Editing a minibinder against an unannotated Actinomycetes protein

Target sequence: MEACGLINNSDARVLKEAWVLSSSIRSNAMLYLNKRTDVLPLDRQQLEGIARLSGYPRGGASSLEQDYLAATRRGRAVFEKLFFD

Starting binder, 70 residues: MSEEKLKKILIKAKGMTEEEADEYLEQIRKYIDIEILLEIFYAIFANPDANGPEYSEERYDLAQELKKEN

The predicted pose of the binder on its target:
């Protein structure tokens, strides 16, 4: 059952996927950097290290970054629809 | 609380009354945990590097303000 056009199961899945990926990256960034960080590192070597911890193959920093940006982009659209539209 | 912070967003951004915001969140929580929803808000809007050209200073400021209200 879906609510009357407010939010549906697909919207919830998009939001949850964005949360899972961002949370996983934050956790792996903490492990790799041995310090808390709130942002995705711009340093390519750091991003490669986090990608490796996250299960990406060699050279996976670009794939991690693309997956992160795609998930947060989709999550942003849903959040904006619900709270800012 | 997470619920109160999300209500503040609805009241400020969508112009809802508190009662309207309560009812709205009751429908949303059938699909997703309110605490997770707030964490998503922070992860996306309180991080300008994550959004690039989609960055909104207004929404960034709101996210920062709400994060400070423990």
């Amino acid at each position: 059952m879906e609510a009357c056009g407010l939010i549906n199961n697909s919207d919830a899945r998009v939001l949850k996927e964005a949360w899972v990926l961002s949370s996983s990256i934050r956790s792996n960034a903490m492990l790799y950097l041995n310090k808390r960080t709130d942002v995705l590192p711009l340093d390519r070597q750091q991003l490669e290290g986090i990608a490796r911890l996250s299960g990406y193959p060699r050279g996976g920093a670009s794939s991690l970054e693309q997956d992160y940006l795609a998930a947060t982009r989709r999550g942003r659209a849903v959040f904006e629809k619900l709270f800012f539209d | 609380m997470s619920e109160e912070k999300l209500k503040k967003i609805l009241i400020k951004a969508k112009g809802m009354t508190e009662e309207e915001a309560d009812e709205y969140l009751e429908q949303i929580r059938k699909y997703i945990d309110i605490e997770i929803l707030l964490e998503i808000f922070y992860a996306i809007f309180a991080n300008p590097d994550a959004n690039g050209p989609e960055y909104s200073e207004e929404r960034y400021d709101l996210a920062q303000e709400l994060k400070k209200e423990n």

The target is an unannotated protein from an Actinomycetes bacterium, possibly a single domain of it. The starting binder uses its first three helices to cover a hydrophobic patch formed by target Phe79, Phe83 and Phe84. Helix 3 also lies against target Leu15 and Trp19, while binder Glu54 and Arg59 form salt bridges with the target's Arg73/Arg76 pair and Glu80, respectively.

Structures and outcomes alike are computed, with each verdict resting on a predicted interface rather than an experiment. Every round edits the parent, the best design up to that point.

Round 1. L6Q+E39Y+F45V+K67R is predicted to bind far worse, and the parent stays. The variant cannot be placed reliably on the target. In the parent, Leu6 touches target Phe83 and Phe45 spans target Arg76, Phe79, Glu80 and Phe84, so lost hydrophobic packing is a plausible cause, though no edit is isolated.

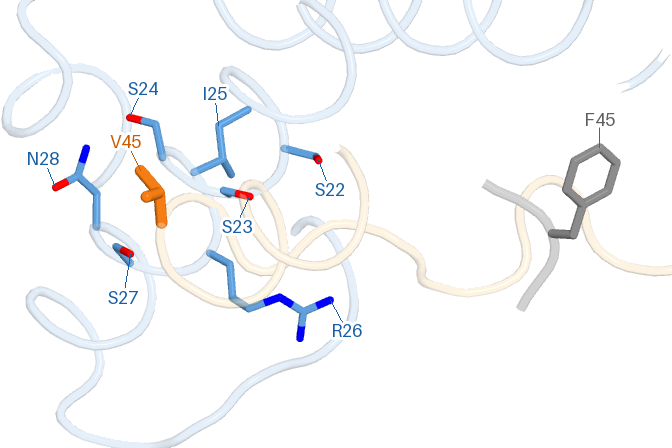
F45V laid onto the parent's pose near target Ser22 and Arg26, with the old side chain gray, the new one orange and target residues blue. In every panel, a dashed line is a polar contact in that particular model; the text counts only contacts that most of the models share.

Round 2. Q27K+K68E is predicted to be harmless but brings no gain, so it is not kept. Binder Gln27 rests against target Leu6, whereas the lysine only grazes target Ile7. Binder position 68 has no persistent contact either way. Both positions look peripheral.

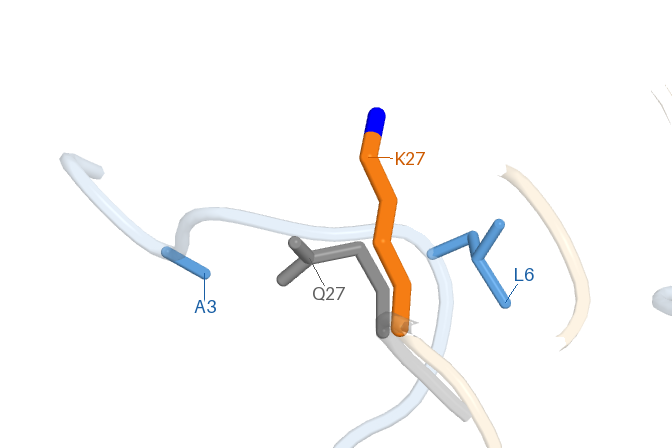
Q27K beside target Ala3 and Leu6.

Round 3. A13K+I32V+L37V+I40V performs about the same in silico, leaving the parent unchanged. Binder Lys13, Val37 and Val40 keep their predecessors' partners, while Val32 lets go of target Leu15 but retains target Lys16. These sites seem to tolerate the trimming because valine is still aliphatic.

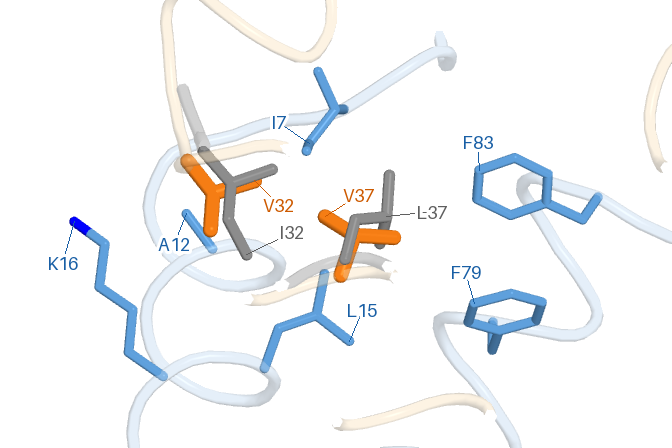
I32V and L37V with target Leu15, Lys16, Phe79 and Phe83.

Round 4. K14D+E39Y+E54V+L62F is expected to be a much weaker binder and is dropped. No dependable complex emerges. Valine cannot make binder Glu54's salt bridges to target Arg73 and Arg76, and aspartate lacks the long chain that binder Lys14 lays on target Phe83. Either could matter, as could the added aromatic rings.

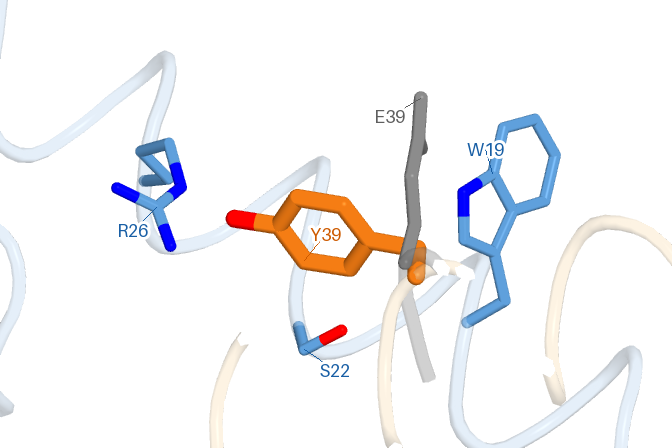
E39Y on the parent's pose, near target Trp19, Ser22 and Arg26.

Round 5. L10N+E39P underperforms in silico and is set aside. Binder Asn10 still meets target Phe83, but offers the ring a polar amide. Binder Pro39 loses glutamate's hydrogen bond to target Trp19, hardly reaches that residue, and may strain helix 3. Binder Ile28 and Leu37 also lose contacts with the phenylalanine patch.

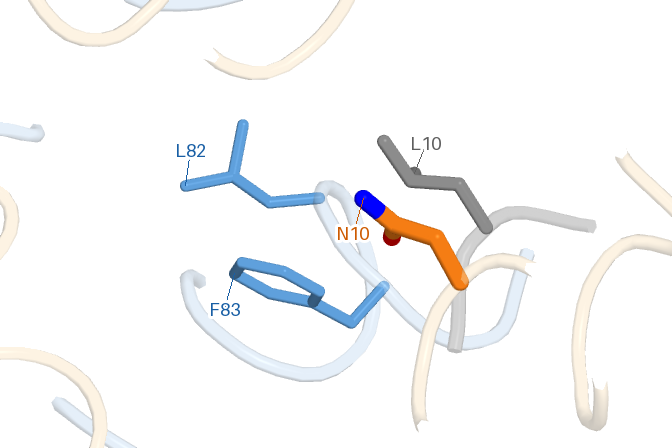
L10N beside target Leu82 and Phe83.

Round 6. K14W+I32Q+I44W+A50W is predicted to destabilize the complex severely, so the parent stands. The binding mode becomes uncertain. Three tryptophans may be too bulky, including one where binder Ile44 fits against target Thr72, Gly75 and Arg76. Glutamine also replaces a hydrophobic partner of target Leu15.

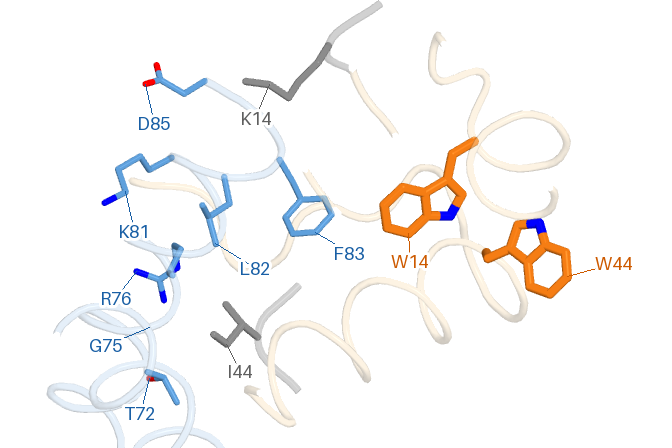
K14W and I44W on the parent's pose, with target Thr72, Gly75, Arg76 and Phe83.

Round 7. L37Y+I40Q+F41Q+F45M is predicted to be very harmful and is discarded. All four edits alter the face of helix 3 that covers the target's aromatic residues, and no credible docking remains. Burying two glutamines there without hydrogen-bond partners would probably be costly.

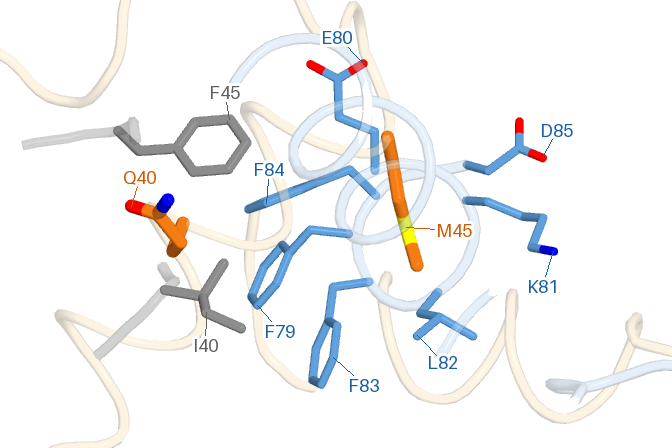
F45M and I40Q on the parent's pose, with target Phe79, Phe83 and Phe84.

Round 8. With Y24F+I28H+D49F+R59Y, predicted binding is far worse, and the parent is retained. There is no trustworthy structure to interpret. Chemically, the edits remove the hydroxyl of binder Tyr24, a residue bonded to target Leu82's backbone, and the charge pairing binder Arg59 with target Glu80. Histidine also brings polarity beside target Phe83.

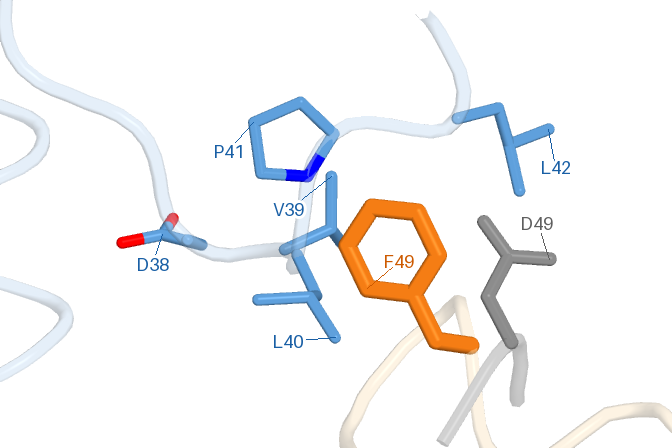
D49F on the parent's pose, along target Asp38 to Leu42.

Round 9. I44Y+A46G+N47S+A50R is predicted to bind better and becomes the parent. Binder Tyr44 keeps isoleucine's packing against target Thr72, Gly75 and Arg76, and adds hydrogen bonds to target Ser22 and the backbone of target Ala18. Binder Ser47 preserves a hydrogen bond to the backbone of target Asp38, which the new glycine brushes. Binder Arg50 gives up alanine's contact with target Tyr68 and has no settled partner in this model. Tyrosine's longer reach and polar tip offer the likeliest explanation, but the four edits share the credit.

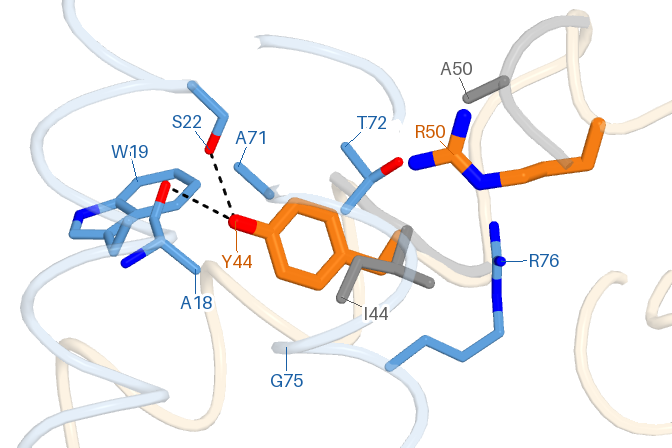
I44Y and A50R with target Ala18, Ser22, Thr72 and Arg76.

Round 10. Q27E+F45Y is expected to be a weaker binder and is not adopted. Binder Glu27 touches target Leu6, and binder Tyr45 gains a hydrogen bond to target Glu80. However, neighbouring Tyr44 loses its bonds to target Ala18 and Ser22, suggesting that accommodating the new hydroxyl disturbs a more useful arrangement.

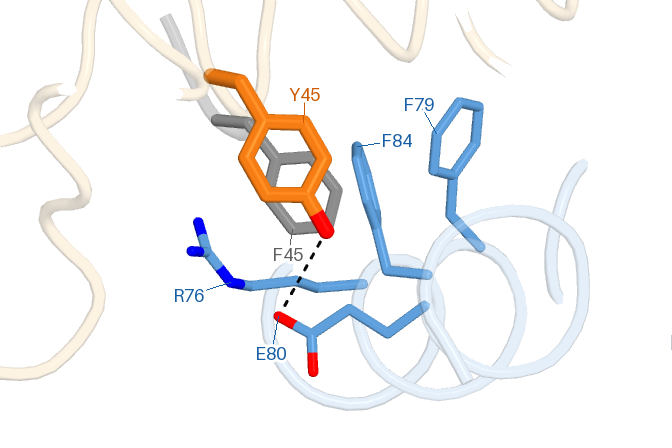
F45Y among target Arg76, Phe79, Glu80 and Phe84.

Round 11. L37E+D49A underperforms badly in silico and goes no further. The variant finds no convincing placement. Binder Leu37 sits against target Phe79 and Phe83, where a carboxylate would probably shed water with no countercharge to compensate. Shortening binder Asp49 may also cost its contact with target Val39.

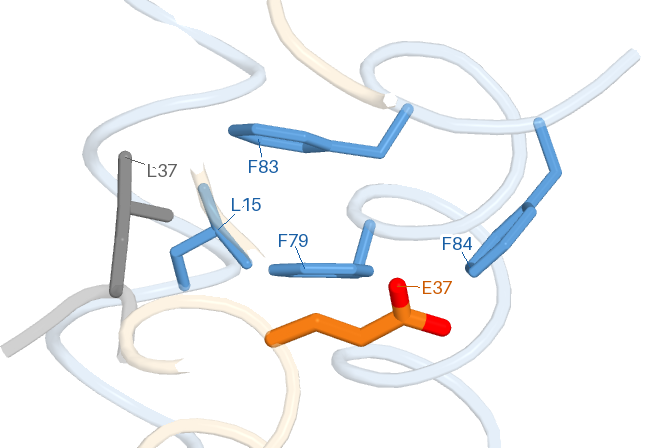
L37E on the parent's pose, facing target Leu15, Phe79 and Phe83.

Round 12. L10Q+I36A+L37R+Y44R is predicted to be strongly destabilizing, and the parent remains. The geometry is unresolved, but the edits would put polar and charged groups against target Phe83, trim a contact with target Trp19, and remove binder Tyr44's ring. Positive charge may suit the patch no better than negative.

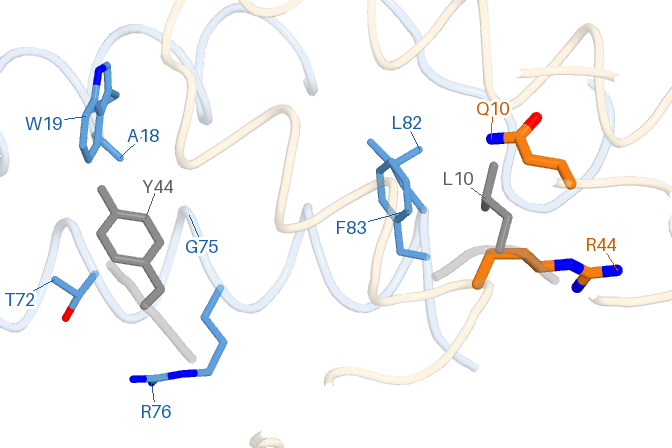
Y44R and L10Q on the parent's pose, with target Trp19, Arg76 and Phe83.

Round 13. L6V+I9W+L25V+F41V gives a much weaker predicted binder and is rejected. All four parent residues contact the target's phenylalanine patch, and the variant has no well-defined bound position. Since the replacements are hydrophobic too, shape apparently matters: the valines could leave gaps while tryptophan crowds its neighbours.

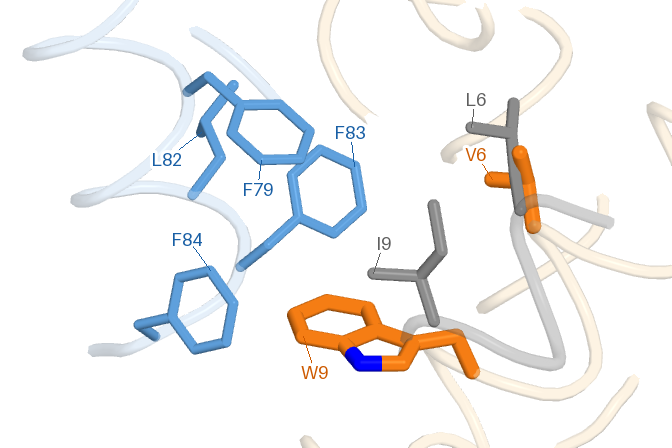
I9W and L6V with target Phe79, Phe83 and Phe84.

Round 14. I36T+Y42L+E54P+N70Q outperforms the parent in silico and replaces it. Binder Thr36 lies against target Trp19 as isoleucine did, Pro54 gives up contact with target Arg76, and binder positions 42 and 70 stay off the interface. Elsewhere, binder Tyr55 now meets target Arg76 and hydrogen-bonds to target Glu80, while binder Tyr44 gains packing with target Trp19. The benefit may be indirect, perhaps through a reshaped loop.

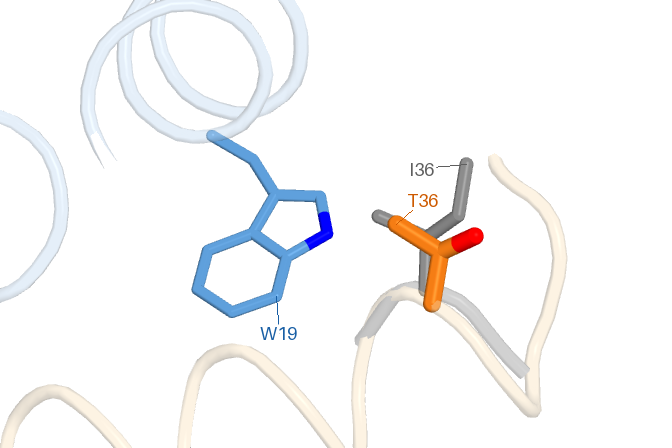
I36T beside target Trp19.

Round 15. S47H+P48E is predicted to be highly harmful and is left behind. Binder residue 47 moves from target Asp38 to Val39, which the new glutamate scarcely reaches although proline packed there. Hydrogen bonds from binder Arg50 to target Pro41's backbone and from binder Tyr55 to target Glu80 disappear. A small residue followed by a rigid proline may be what holds this loop in register.

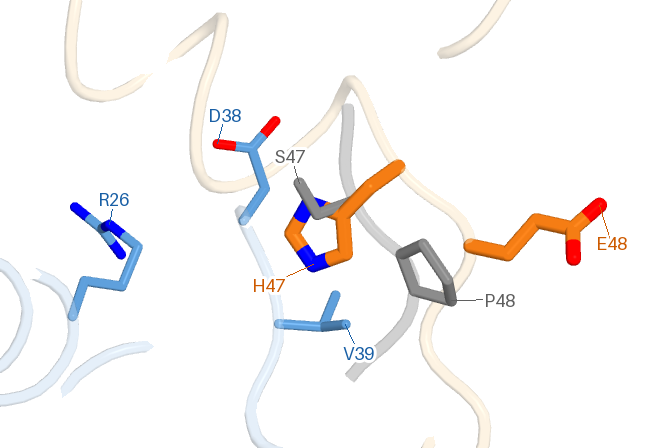
S47H and P48E near target Arg26, Asp38 and Val39.

Round 16. L6M+L37Y+Y44F+F45L is predicted to bind much worse, so the parent holds. The binder shifts, its residues 6 and 37 come away from target Phe83, and its Leu45 lacks phenylalanine's contacts with target Arg76 and Glu80. Binder Phe44 still packs but makes none of tyrosine's hydrogen bonds. That fits a role for the hydroxyl, although the accompanying edits prevent a clean test.

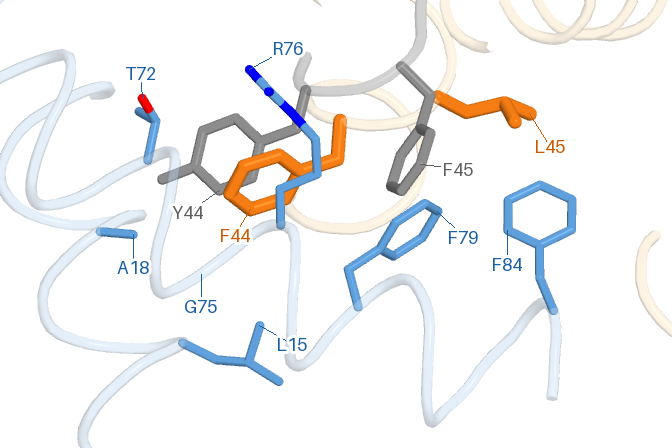
Y44F and F45L with target Thr72, Arg76, Phe79 and Phe84.

Round 17. E39L+P53N is predicted to stabilize the complex and is carried forward. Binder Glu39 lost its hydrogen bond to target Trp19 in round 9 and now merely packs there, a job that leucine plausibly does better against an indole ring. Binder position 53 has no lasting target contact before or after, though an effect on the loop cannot be excluded.

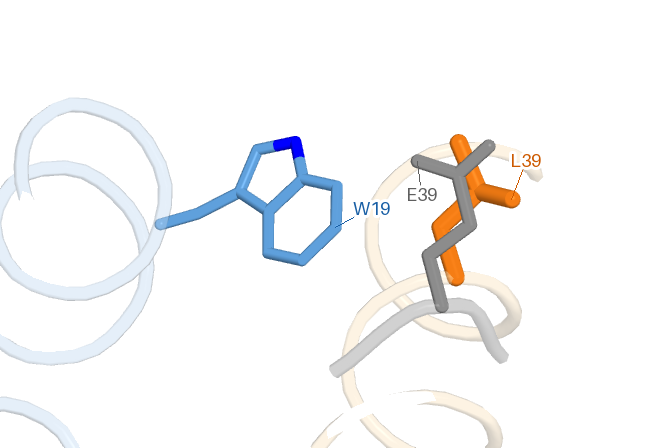
E39L beside target Trp19.

Round 18. I9H+L37Q+Y44D+L62Y underperforms by a wide margin in silico and is dropped. No reliable binding mode survives. Two hydrophobic partners of target Phe83 turn polar, and aspartate is probably too short to span from target Gly75 to Ser22 as binder Tyr44 does.

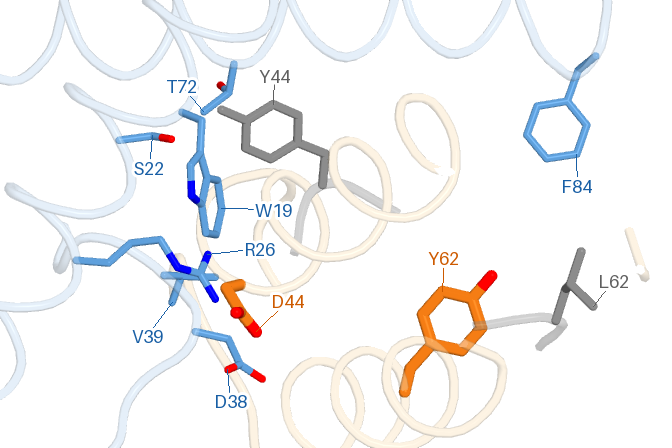
Y44D and L62Y on the parent's pose, with target Trp19, Ser22, Thr72 and Phe84.

Round 19. I9L+R50Y is expected to be a far weaker binder and is not kept. In this parent, Arg50 hydrogen-bonds to the backbone of target Leu40 and Pro41 and forms a salt bridge with target Glu65, despite lying near target Arg44. Tyrosine keeps the packing and hydrogen-bonds to that glutamate, but loses the charge pairing and backbone bonds. Binder Leu9 still covers the phenylalanine patch, so losing arginine is the likelier cause, though it is not tested alone.

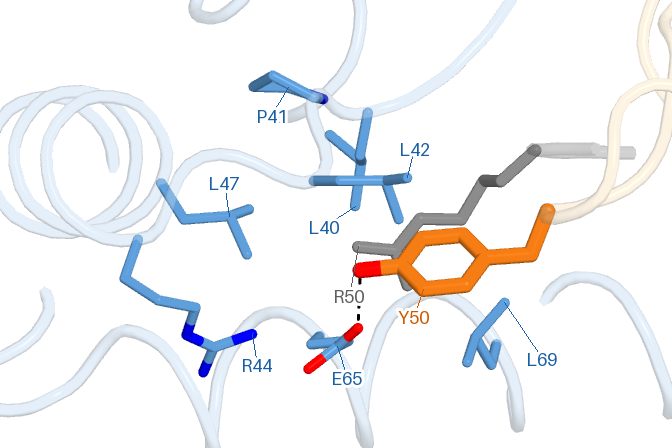
R50Y among target Leu40, Pro41, Leu42, Arg44 and Glu65.

The best design overall comes from round 17. It carries I36T+E39L+Y42L+I44Y+A46G+N47S+A50R+P53N+E54P+N70Q, has a confidently modelled interface, and is predicted to bind far better than the start.

Final sequence: MSEEKLKKILIKAKGMTEEEADEYLEQIRKYIDIETLLLIFLAYFGSPDRNGNPYSEERYDLAQELKKEQ

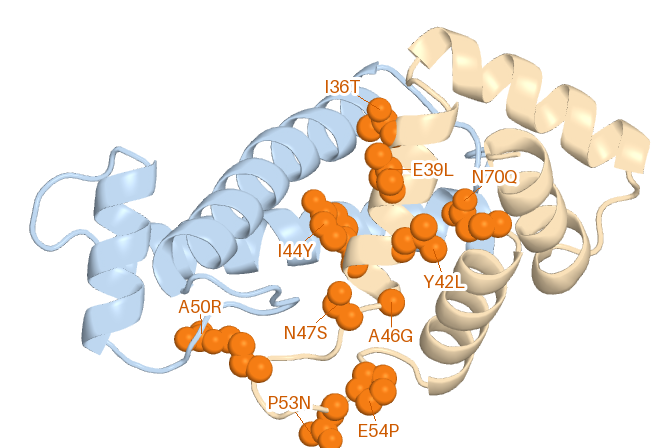
The final complex, with the target pale blue, the binder pale orange and side chains that differ from the start as orange spheres.

For this target, the predictions favor a closely fitted hydrophobic cover over its Phe79, Phe83 and Phe84, supplied by binder Leu6, Ile9, Leu10, Ile28, Leu37, Phe41 and Phe45. Around target Trp19 they favor modest, uncharged side chains such as binder Thr36, Leu39 and Ile40. At binder position 44 they prefer tyrosine, which packs along one target helix and hydrogen-bonds to another. At the rim, they favor binder Ser47 and Pro48 against target Asp38 and Val39, and arginines at binder positions 50 and 59 paired with target Glu65 and Glu80.

Because the edits come in groups, these preferences are inferences. Valine appears tolerable at binder positions 32, 37 and 40. The predictions argue against polar, charged or bulky residues at binder position 37, replacing binder Phe45, resizing several core side chains drastically at once, and gaining a hydrogen bond at the expense of those made by binder Tyr44 or Arg50.